Substitutions in a nanobody designed against FabG

The target is 3-oxoacyl-[acyl-carrier-protein] reductase FabG.

Target sequence: MPHVRELFDLSGRVAVVTGGSRGLGLEIAEGLGEAGARVVVAARRAQWLGPAEEHLRARGIEVAAVACDVADPEQARRLVQVAVDRFGRLDVLVNNAGVSWGAPLEEMPLERWRQVLDVNLTGTFLVTQAAVPVMKAAGWGRIVNVASVAGLVGSPAEILDAVGYAASKGGVVALTRDLAVKLAPFGITVNAVAPGFFPTRMSEKLLERVGDRVVSRVPMGRLGREGDLKGVVVFLASEAARYVTGQVLAVDGGSTAV

Starting nanobody, numbered sequentially along the chain: QWQLVESGGGLVQAGGSLRLSCTASGFDFDDDDMAWYRQTAGNEREWVAFITSANKKLYAKSVKGRFTISRDNAKNTVYLQMNSLKPEDTAVYYCATIAYDGSHWEEKDYWGQGTPVTVSS

Predicted complex (target, then binder):
Amino acid sequence: MPHVRELFDLSGRVAVVTGGSRGLGLEIAEGLGEAGARVVVAARRAQWLGPAEEHLRARGIEVAAVACDVADPEQARRLVQVAVDRFGRLDVLVNNAGVSWGAPLEEMPLERWRQVLDVNLTGTFLVTQAAVPVMKAAGWGRIVNVASVAGLVGSPAEILDAVGYAASKGGVVALTRDLAVKLAPFGITVNAVAPGFFPTRMSEKLLERVGDRVVSRVPMGRLGREGDLKGVVVFLASEAARYVTGQVLAVDGGSTAV
Amino acid sequence: QWQLVESGGGLVQAGGSLRLSCTASGFDFDDDDMAWYRQTAGNEREWVAFITSANKKLYAKSVKGRFTISRDNAKNTVYLQMNSLKPEDTAVYYCATIAYDGSHWEEKDYWGQGTPVTVSS
């Protein structure tokens, strides 16, 4: 029986992290690399891939950086192919790429609603669709979807007025559960993390307006911070989670438990 | 209007130094990560240096030890001090950021117009 610490070791694994060039995605990529994985970070905005690659390499992490619009089926397939071509395998997929676009309901343009769903939900589907054949052939896989507490509970408009984002993240929750059942026979687990309020570019402007109100809704009395997410993702990506599938884990300081 | 304006480029002898400046307007500059890129004719823009809002600094291998990025948030300005310049450093230098548009919870890319640097041998 392996030591409990060995259950978290990702040595010899290859992880793909979409939206991995900045913010939570880069933290996740770092955590997976610290646990021993070789990492592919993908982002639509090519200009931040260089800094991300250097950040990870400086920490001794073997990394490849790939420009990818996850909503484009061909680019999603090429992302998976890069992992296979460069590192010979794909074991862990973290679907973290996402966008938001907010407006009051009556003013939400249809094309912005579609864009958000296309990146957050369709993009999660497309990269997963490309990755699953590789994982099936290996008989082992870990898919970790980055949802949001916005996909679990509603928000007052003054806190978050982005109905398309909420809908997209709710869709990711449903997709997580359904694929977990379908992929379990092949040794593939599918889980989601649902972050609460982390100081990110998405949340920074909100916190300038209503920061005290936001923090008062968090039972732990603080926002998420650097380091709060990567350990949970490493757990879900590891042998320690081999009997955990179809789960959505809120990482939110208790915000959705009340 | 949101914009980035670079200055300080020019002609310099190999081994020399230049200091580039990038001034932002319409941004909350002290919350944004900033980067310098460069571009030679017929090639894609290449990353040079990066500075976070928390003043953490990263450099491309080709410039590490020679270039220094810094920021002055009170002046909404990012600097690139370029020392020990080589002819291969000849390029148009751009500053860039991703700024968050809180009106629509949207990230947008912002690039300056560029400042040319020529390093003569």
């Amino acid at each position: 029986m392996p030591h409990v610490r060995e259950l978290f070791d990702l040595s010899g694994r290859v992880a793909v992290v979409t939206g991995g060039s900045r913010g939570l995605g880069l933290e996740i990529a770092e955590g997976l690399g610290e646990a021993g994985a070789r990492v592919v970070v993908a982002a639509r905005r090519a200009q931040w891939l260089g800094p991300a690659e250097e950040h990870l390499r400086a920490r001794g992490i073997e990394v490849a950086a790939v420009a990818c619009d996850v909503a484009d089926p061909e680019q999603a397939r090429r992302l998976v192919q890069v992992a296979v071509d460069r590192f010979g395998r794909l074991d862990v997929l973290v679907n973290n790429a996402g966008v938001s676009w907010g407006a009051p309901l009556e003013e939400m343009p249809l094309e912005r609603w579609r864009q958000v769903l296309d990146v957050n939900l369709t993009g999660t589907f497309l990269v997963t669709q490309a990755a699953v054949p590789v994982m099936k052939a290996a008989g082992w896989g870990r898919i970790v979807n980055v949802a949001s507490v916005a996909g679990l509970v509603g928000s007052p408009a003054e806190i978050l007025d982005a109905v398309g984002y909420a809908a997209s993240k709710g869709g990711v929750v449903a997709l997580t559960r359904d694929l977990a059942v379908k992929l379990a026979p092949f040794g593939i687990t599918v889980n989601a993390v649902a972050p609460g309020f982390f100081p990110t570019r998405m949340s920074e402007k909100l916190l300038e307006r209503v920061g005290d109100r936001v923090v008062s809704r968090v039972p732990m009395g603080r926002l998420g911070r650097e380091g709060d997410l990567k350990g949970v993702v490493v757990f879900l990506a590891s042998e320690a989670a081999r009997y955990v599938t179809g789960q959505v884990l809120a990482v939110d300081g208790g915000s959705t438990a009340v | 209007q949101w914009q980035l304006v670079e200055s300080g480029g020019g002609l310099v002898q190999a081994g020399g130094s230049l200091r580039l400046s990038c001034t932002a307007s319409g941004f909350d500059f002290d919350d944004d990560d900033m980067a310098w890129y460069r571009q030679t004719a017929g090639n894609e823009r290449e990353w040079v240096a990066f500075i976070t809002s928390a003043n953490k600094k990263l450099y491309a291998k080709s410039v590490k030890g020679r270039f220094t990025i810094s920021r002055d948030n009170a002046k909404n300005t990012v600097y690139l001090q370029m020392n020990s310049l080589k002819p291969e450093d000849t390029a148009v230098y751009y500053c860039a950021t991703i700024a968050y548009d809180g009106s629509h919870w949207e990230e947008k890319d912002y690039w300056g117009q560029g400042t040319p640097v020529t390093v003569s041998s």

All structures and effects on binding described here are computed, and none is measured.

The first variant, L58Y, ranks worse than the starting design. In the binder's CDR2, Leu58 rests against target Pro51 and His55. The tyrosine variant cannot be placed reliably on the target, so its contacts offer no explanation, and the starting design is retained.

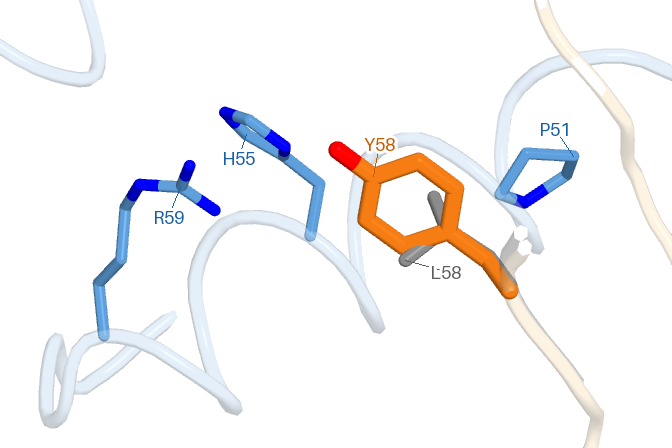
L58Y laid onto the starting pose near target Pro51, His55 and Arg59, with the old side chain gray, the new one orange and target residues blue. These views use one predicted model apiece and draw its polar contacts as dashes; only those that persist from model to model count as bonds in the text.

G102I has a large positive predicted effect. Gly102 in the binder's CDR3 only grazes target Lys205, whereas isoleucine packs against Lys205 and Arg209. These helical residues carry their charges on long hydrocarbon stems, which probably give a nonpolar side chain a surface to cover. This variant becomes the best design so far.

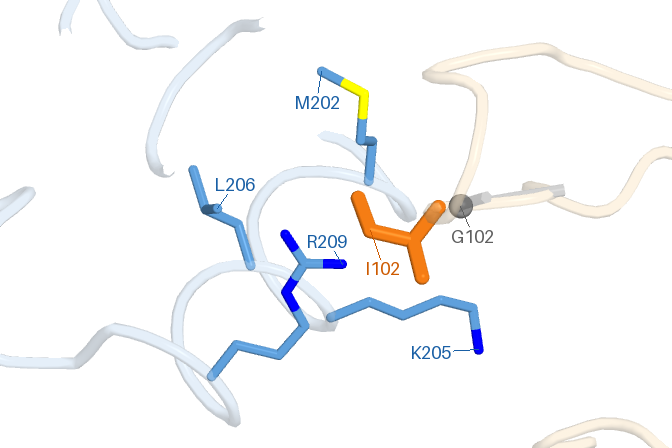
G102I beside target Met202, Lys205, Leu206 and Arg209.

Added to that design, L58Y/S103R ranks far better, and both substitutions are carried forward. Binder Leu58 touches target Pro51, Glu54 and His55; Tyr58 lies against Gly50, Pro51 and Glu54 and forms a hydrogen bond to Glu54. Binder residue 103 only brushes target Gly102, whether as serine or arginine. The pose also shifts, bringing binder Asp33 against target Trp48. Tyrosine's ring and hydroxyl appear to suit this helix, but L58Y alone is unfavorable in the starting design, so the gain cannot be assigned to either substitution.

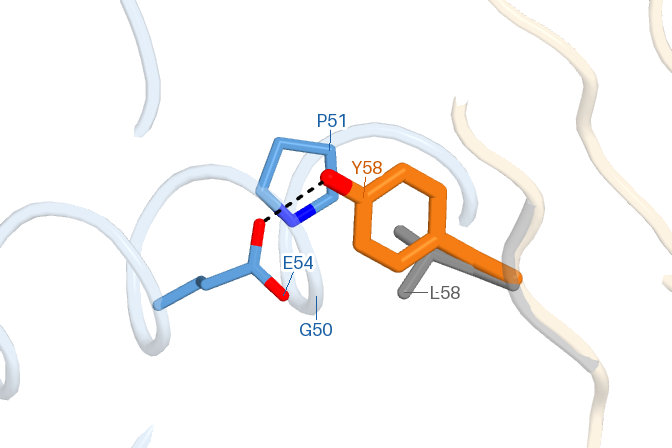
L58Y near target Gly50, Pro51 and Glu54, with the old binder laid onto the new pose.

I98R is far inferior by the score and is discarded. Ile98 in CDR3 contacts target Arg45 and Met202. In a shifted pose, the arginine lies against target Arg22 and Trp48, with its positive charge near both Arg22 and Arg45. Repulsion from this basic patch is the likely cause.

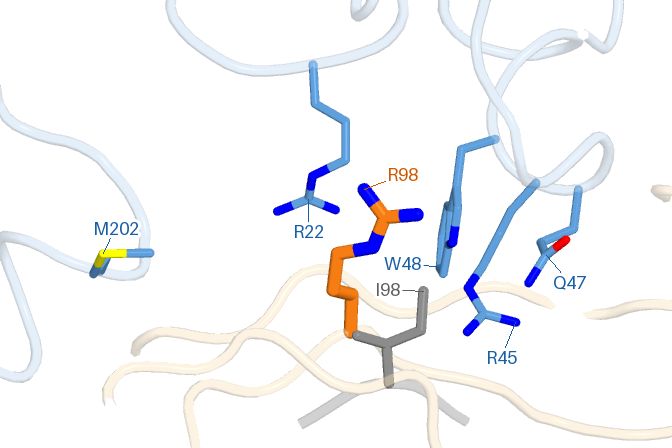
I98R among target Arg22, Arg45, Gln47, Trp48 and Met202.

The predicted effect of F50M is negative. Phe50 in CDR2 spans target Gln47, Trp48 and Pro51, while methionine keeps the first two and loses the proline. Binder Ile102 also parts from target Arg209. A flexible chain may cover this helical surface less well than a flat ring, and Phe50 stays.

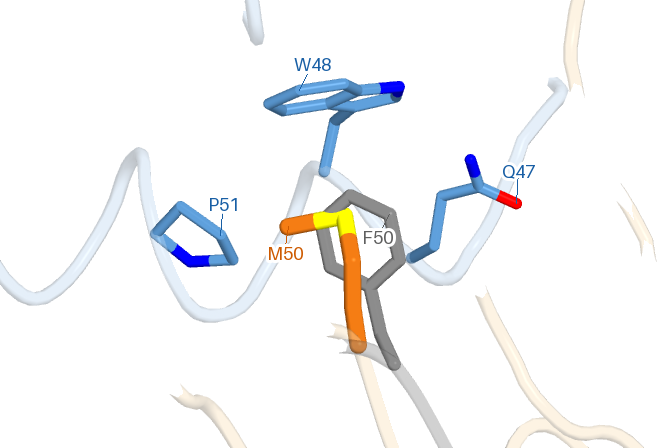
F50M beside target Gln47, Trp48 and Pro51.

I98V/E107V ranks far worse than the best design so far. Binder Ile98 and Glu107 both touch target Met202, and Glu107 forms salt bridges with target Arg22 and Arg45, as well as a backbone hydrogen bond to Arg45. The variant has no dependable pose. Removing the acid that pairs with these arginines is a plausible cause, though this variant does not separate the two substitutions.

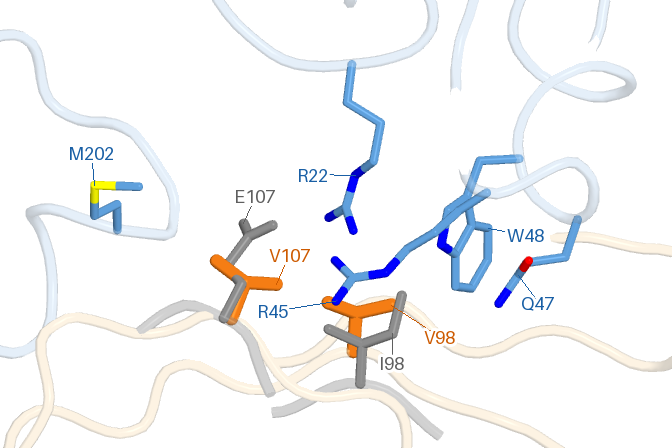
I98V/E107V with target Arg22, Arg45, Gln47, Trp48 and Met202.

D32L/I98V is superior by the score and becomes the best design so far. Residue 32 in CDR1 has no persistent target contact before or after, and binder Val98 keeps isoleucine's contact with target Arg45 while losing Met202. These contacts do not explain the gain. The tolerance of valine here does suggest that E107V is the main liability in the preceding variant.

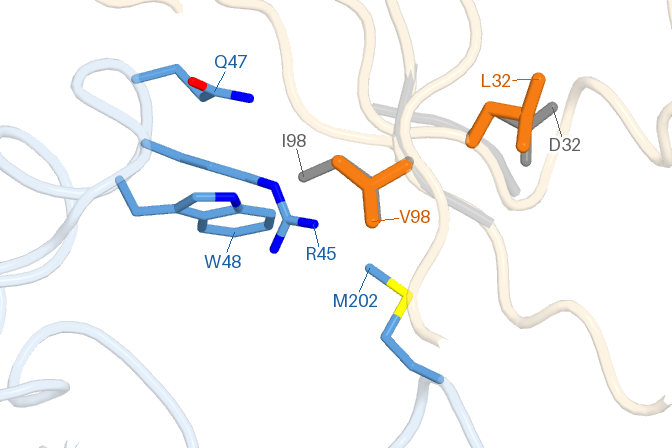
D32L/I98V with target Arg45, Gln47, Trp48 and Met202.

For F50H/E106V, the predicted effect is strongly negative. Binder His50 retains target Trp48 and Pro51 but loses Gln47. Binder Val106 touches target Ser100 and Trp101, without the glutamate's hydrogen bond to Trp101 or its salt bridge to Arg112. Neighboring Glu107 also exchanges target Arg45 for Arg201. The lost polar pairings may account for much of the decline, but neither substitution is isolated, and neither is kept.

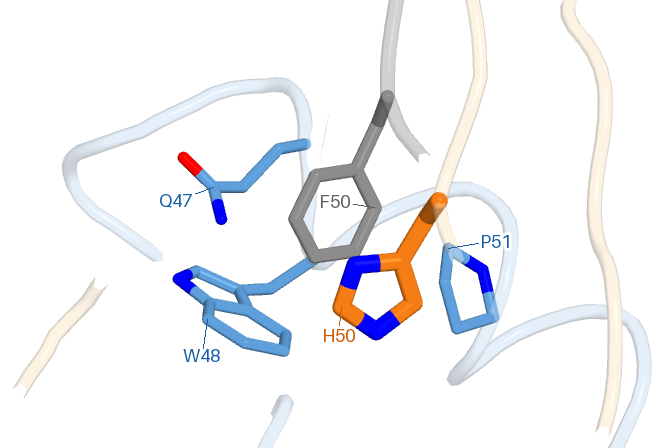
F50H beside target Gln47, Trp48 and Pro51.

I102Y/H104L ranks far worse and is dropped. Binder Ile102 sits against target Lys205, Leu206 and Arg209, while binder His104 lies on target Trp101 and hydrogen-bonds to the backbone of Gly102. No trustworthy pose emerges for the variant, so crowding by tyrosine and the loss of histidine's polar ring remain only possibilities.

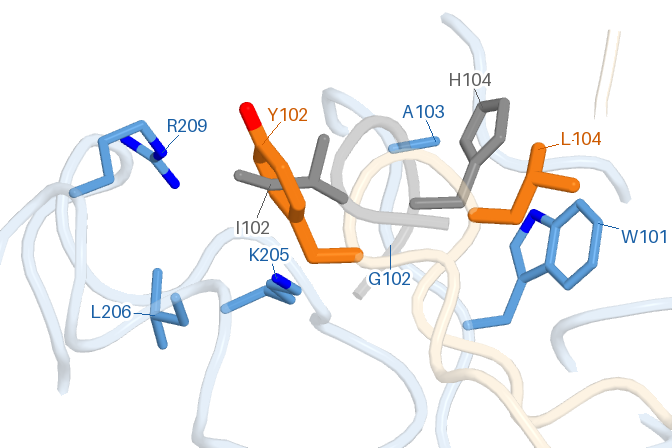
I102Y/H104L with target Trp101, Gly102, Lys205, Leu206 and Arg209.

By the score, A35Q/H104F is far inferior to the best design so far. Residue 35 in CDR1 touches target Gln47 in either form. Binder Phe104 preserves the packing on target Trp101 and the backbone-to-backbone hydrogen bond with Gly102, but its ring cannot make histidine's additional bond to that backbone. That bond may matter, although the bulkier Gln35 could also contribute.

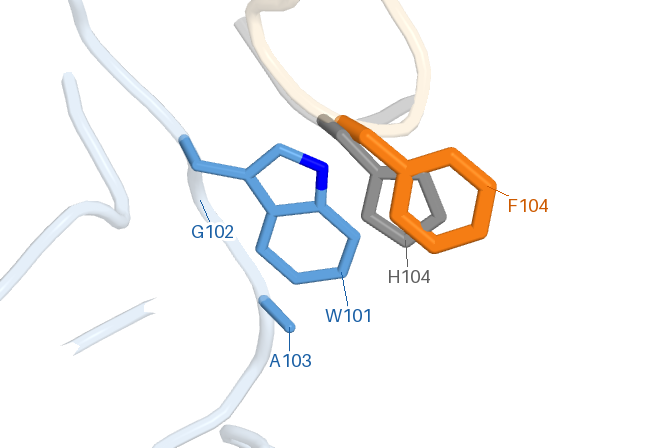
H104F against target Trp101, Gly102 and Ala103.

F50R/V98A has a large negative predicted effect and is not kept. Binder Arg50 retains target Pro51, loses Gln47 and Trp48, and approaches the like charge of target Arg201. Binder Ala98 gives up target Arg45 and only skims Arg22 and Trp48. The pose shifts, and repulsion and reduced packing may both play a part.

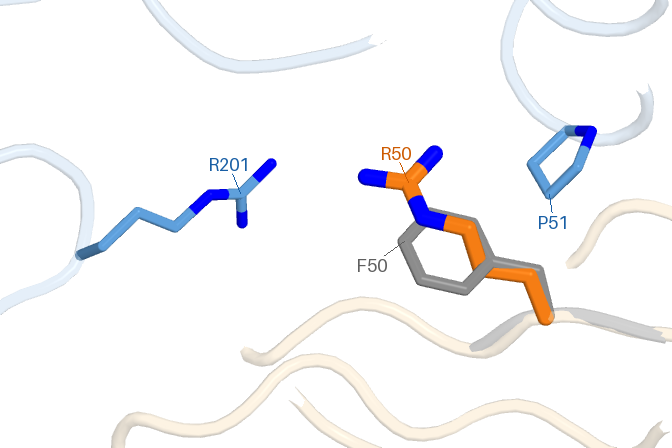
F50R near target Pro51 and Arg201, with the old binder laid onto the new pose.

S53W ranks worse. Ser53 in CDR2 hydrogen-bonds to target Arg201, whereas tryptophan simply leans on it, and binder Trp105 loses its packing against target Ile159. The added bulk apparently does not compensate for the polar interaction, so serine is retained.

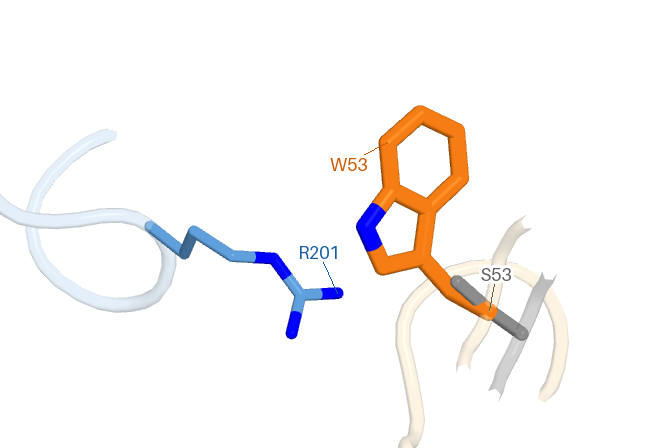
S53W beside target Arg201.

K56L is far inferior by the score. Lys56 in CDR2 forms a salt bridge with target Glu54, while leucine finds no lasting partner. Because this is a single substitution, it points fairly directly to the value of the charge pair. Lysine stays.

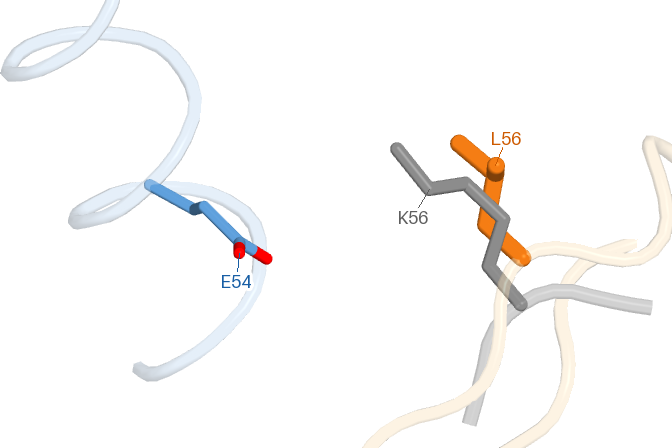
K56L near target Glu54.

The predicted effect of F50H/S53R is negative, and the pair is set aside. Binder His50 gains a hydrogen bond to target Gln47 and still touches Trp48, but loses Pro51. Binder Arg53 forms a salt bridge with target Glu204, yet replaces serine's hydrogen bond to Arg201 with a contact between like charges. The new bonds seem insufficient to offset these costs, which cannot be apportioned between the substitutions.

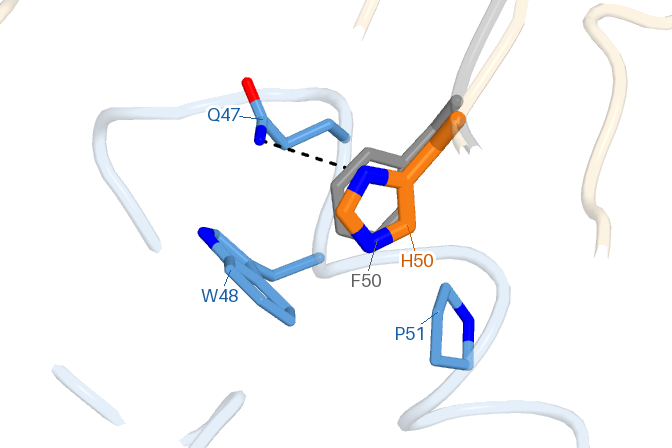
F50H with target Gln47, Trp48 and Pro51.

F50Y/Y58V ranks far worse than the best design so far. Binder Tyr50 keeps target Trp48 and Pro51 but leaves Gln47. Binder Val58 touches only target Glu54, losing the hydrogen bond to it and the packing against Gly50 and Pro51. Contacts of the binder's framework residues Tyr37 and Trp47 also rearrange. Together the substitutions probably loosen the fit along this helix.

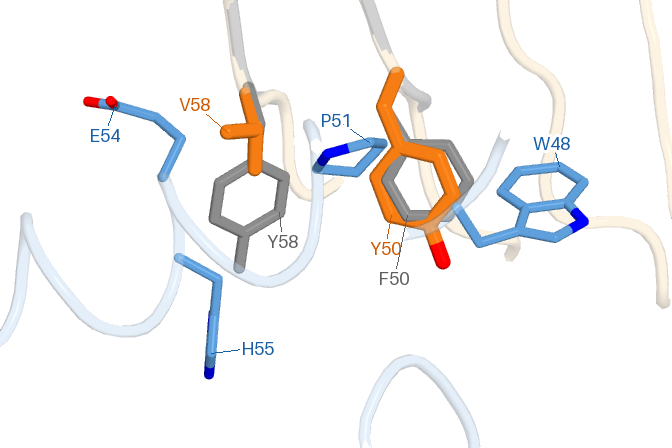
F50Y/Y58V near target Trp48, Pro51, Glu54 and His55, with the old binder laid onto the new pose.

D31G/I102V is inferior by the score and is not carried forward. Binder Asp31 has only a marginal contact with target Arg201, and glycine has no stable one. Binder Val102 still reaches target Lys205 but no longer Leu206 or Arg209. Shorter reach is a reasonable explanation, although glycine could also make CDR1 more flexible.

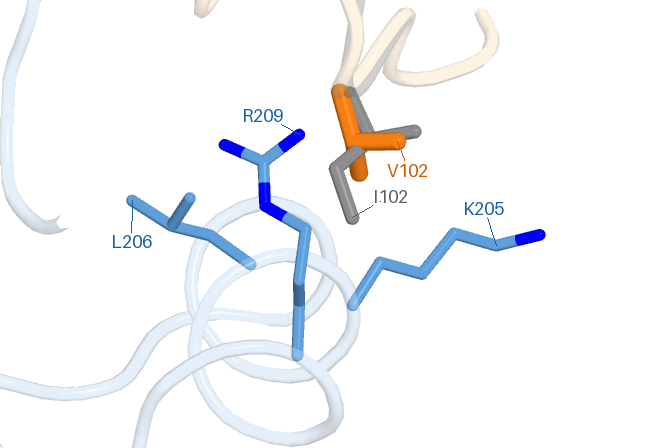
I102V beside target Lys205, Leu206 and Arg209.

S53V/H104I has a strongly negative predicted effect. It removes the binder side chains that hydrogen-bond to target Arg201 and to the backbone of target Gly102. Neither nonpolar replacement can supply such a bond, but the variant's pose is too uncertain to confirm this explanation.

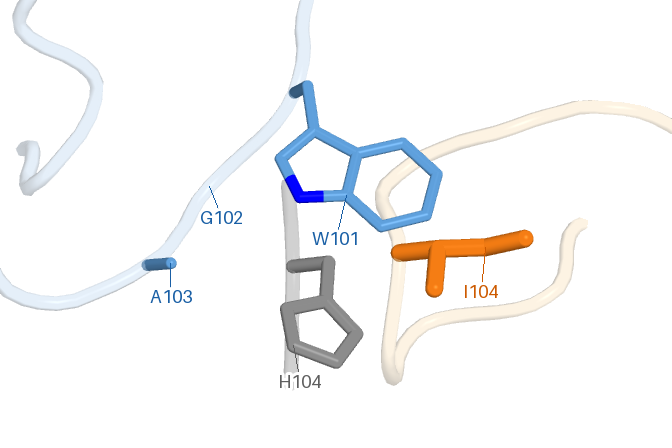
H104I with target Trp101, Gly102 and Ala103.

The best design overall carries D32L/L58Y/I98V/G102I/S103R. It ranks far better than the starting design, and its interface is predicted with confidence.

Final sequence: QWQLVESGGGLVQAGGSLRLSCTASGFDFDDLDMAWYRQTAGNEREWVAFITSANKKYYAKSVKGRFTISRDNAKNTVYLQMNSLKPEDTAVYYCATVAYDIRHWEEKDYWGQGTPVTVSS

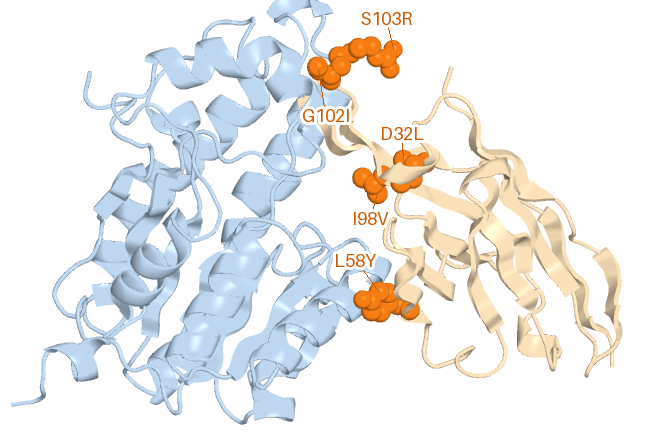
The final complex, with the target pale blue, the binder pale orange and side chains that differ from the start as orange spheres.

Along the target helix from Gln47 to Glu54, the predictions favor aromatic packing with polar support: phenylalanine at binder position 50, lysine at 56 opposite Glu54, and tyrosine at 58, the last only in designs that also carry Ile102 and Arg103. They prefer a small hydrogen-bonding serine at binder position 53, facing target Arg201.

In CDR3, they favor a branched nonpolar residue at 98 and an isoleucine at 102 that reaches across target Lys205, Leu206 and Arg209. Paired substitutions suggest, less directly, keeping binder His104 against the target's Trp101–Gly102 loop, Glu106 opposite target Arg112, and Glu107 opposite target Arg22 and Arg45. Binder Tyr100 and Trp105 add packing in the model, and Asp33 and Asp109 add salt bridges, though none of these is varied. The predictions disfavor positive charge near target Arg22, Arg45 or Arg201, and nonpolar replacements for side chains that make salt bridges or hydrogen bonds.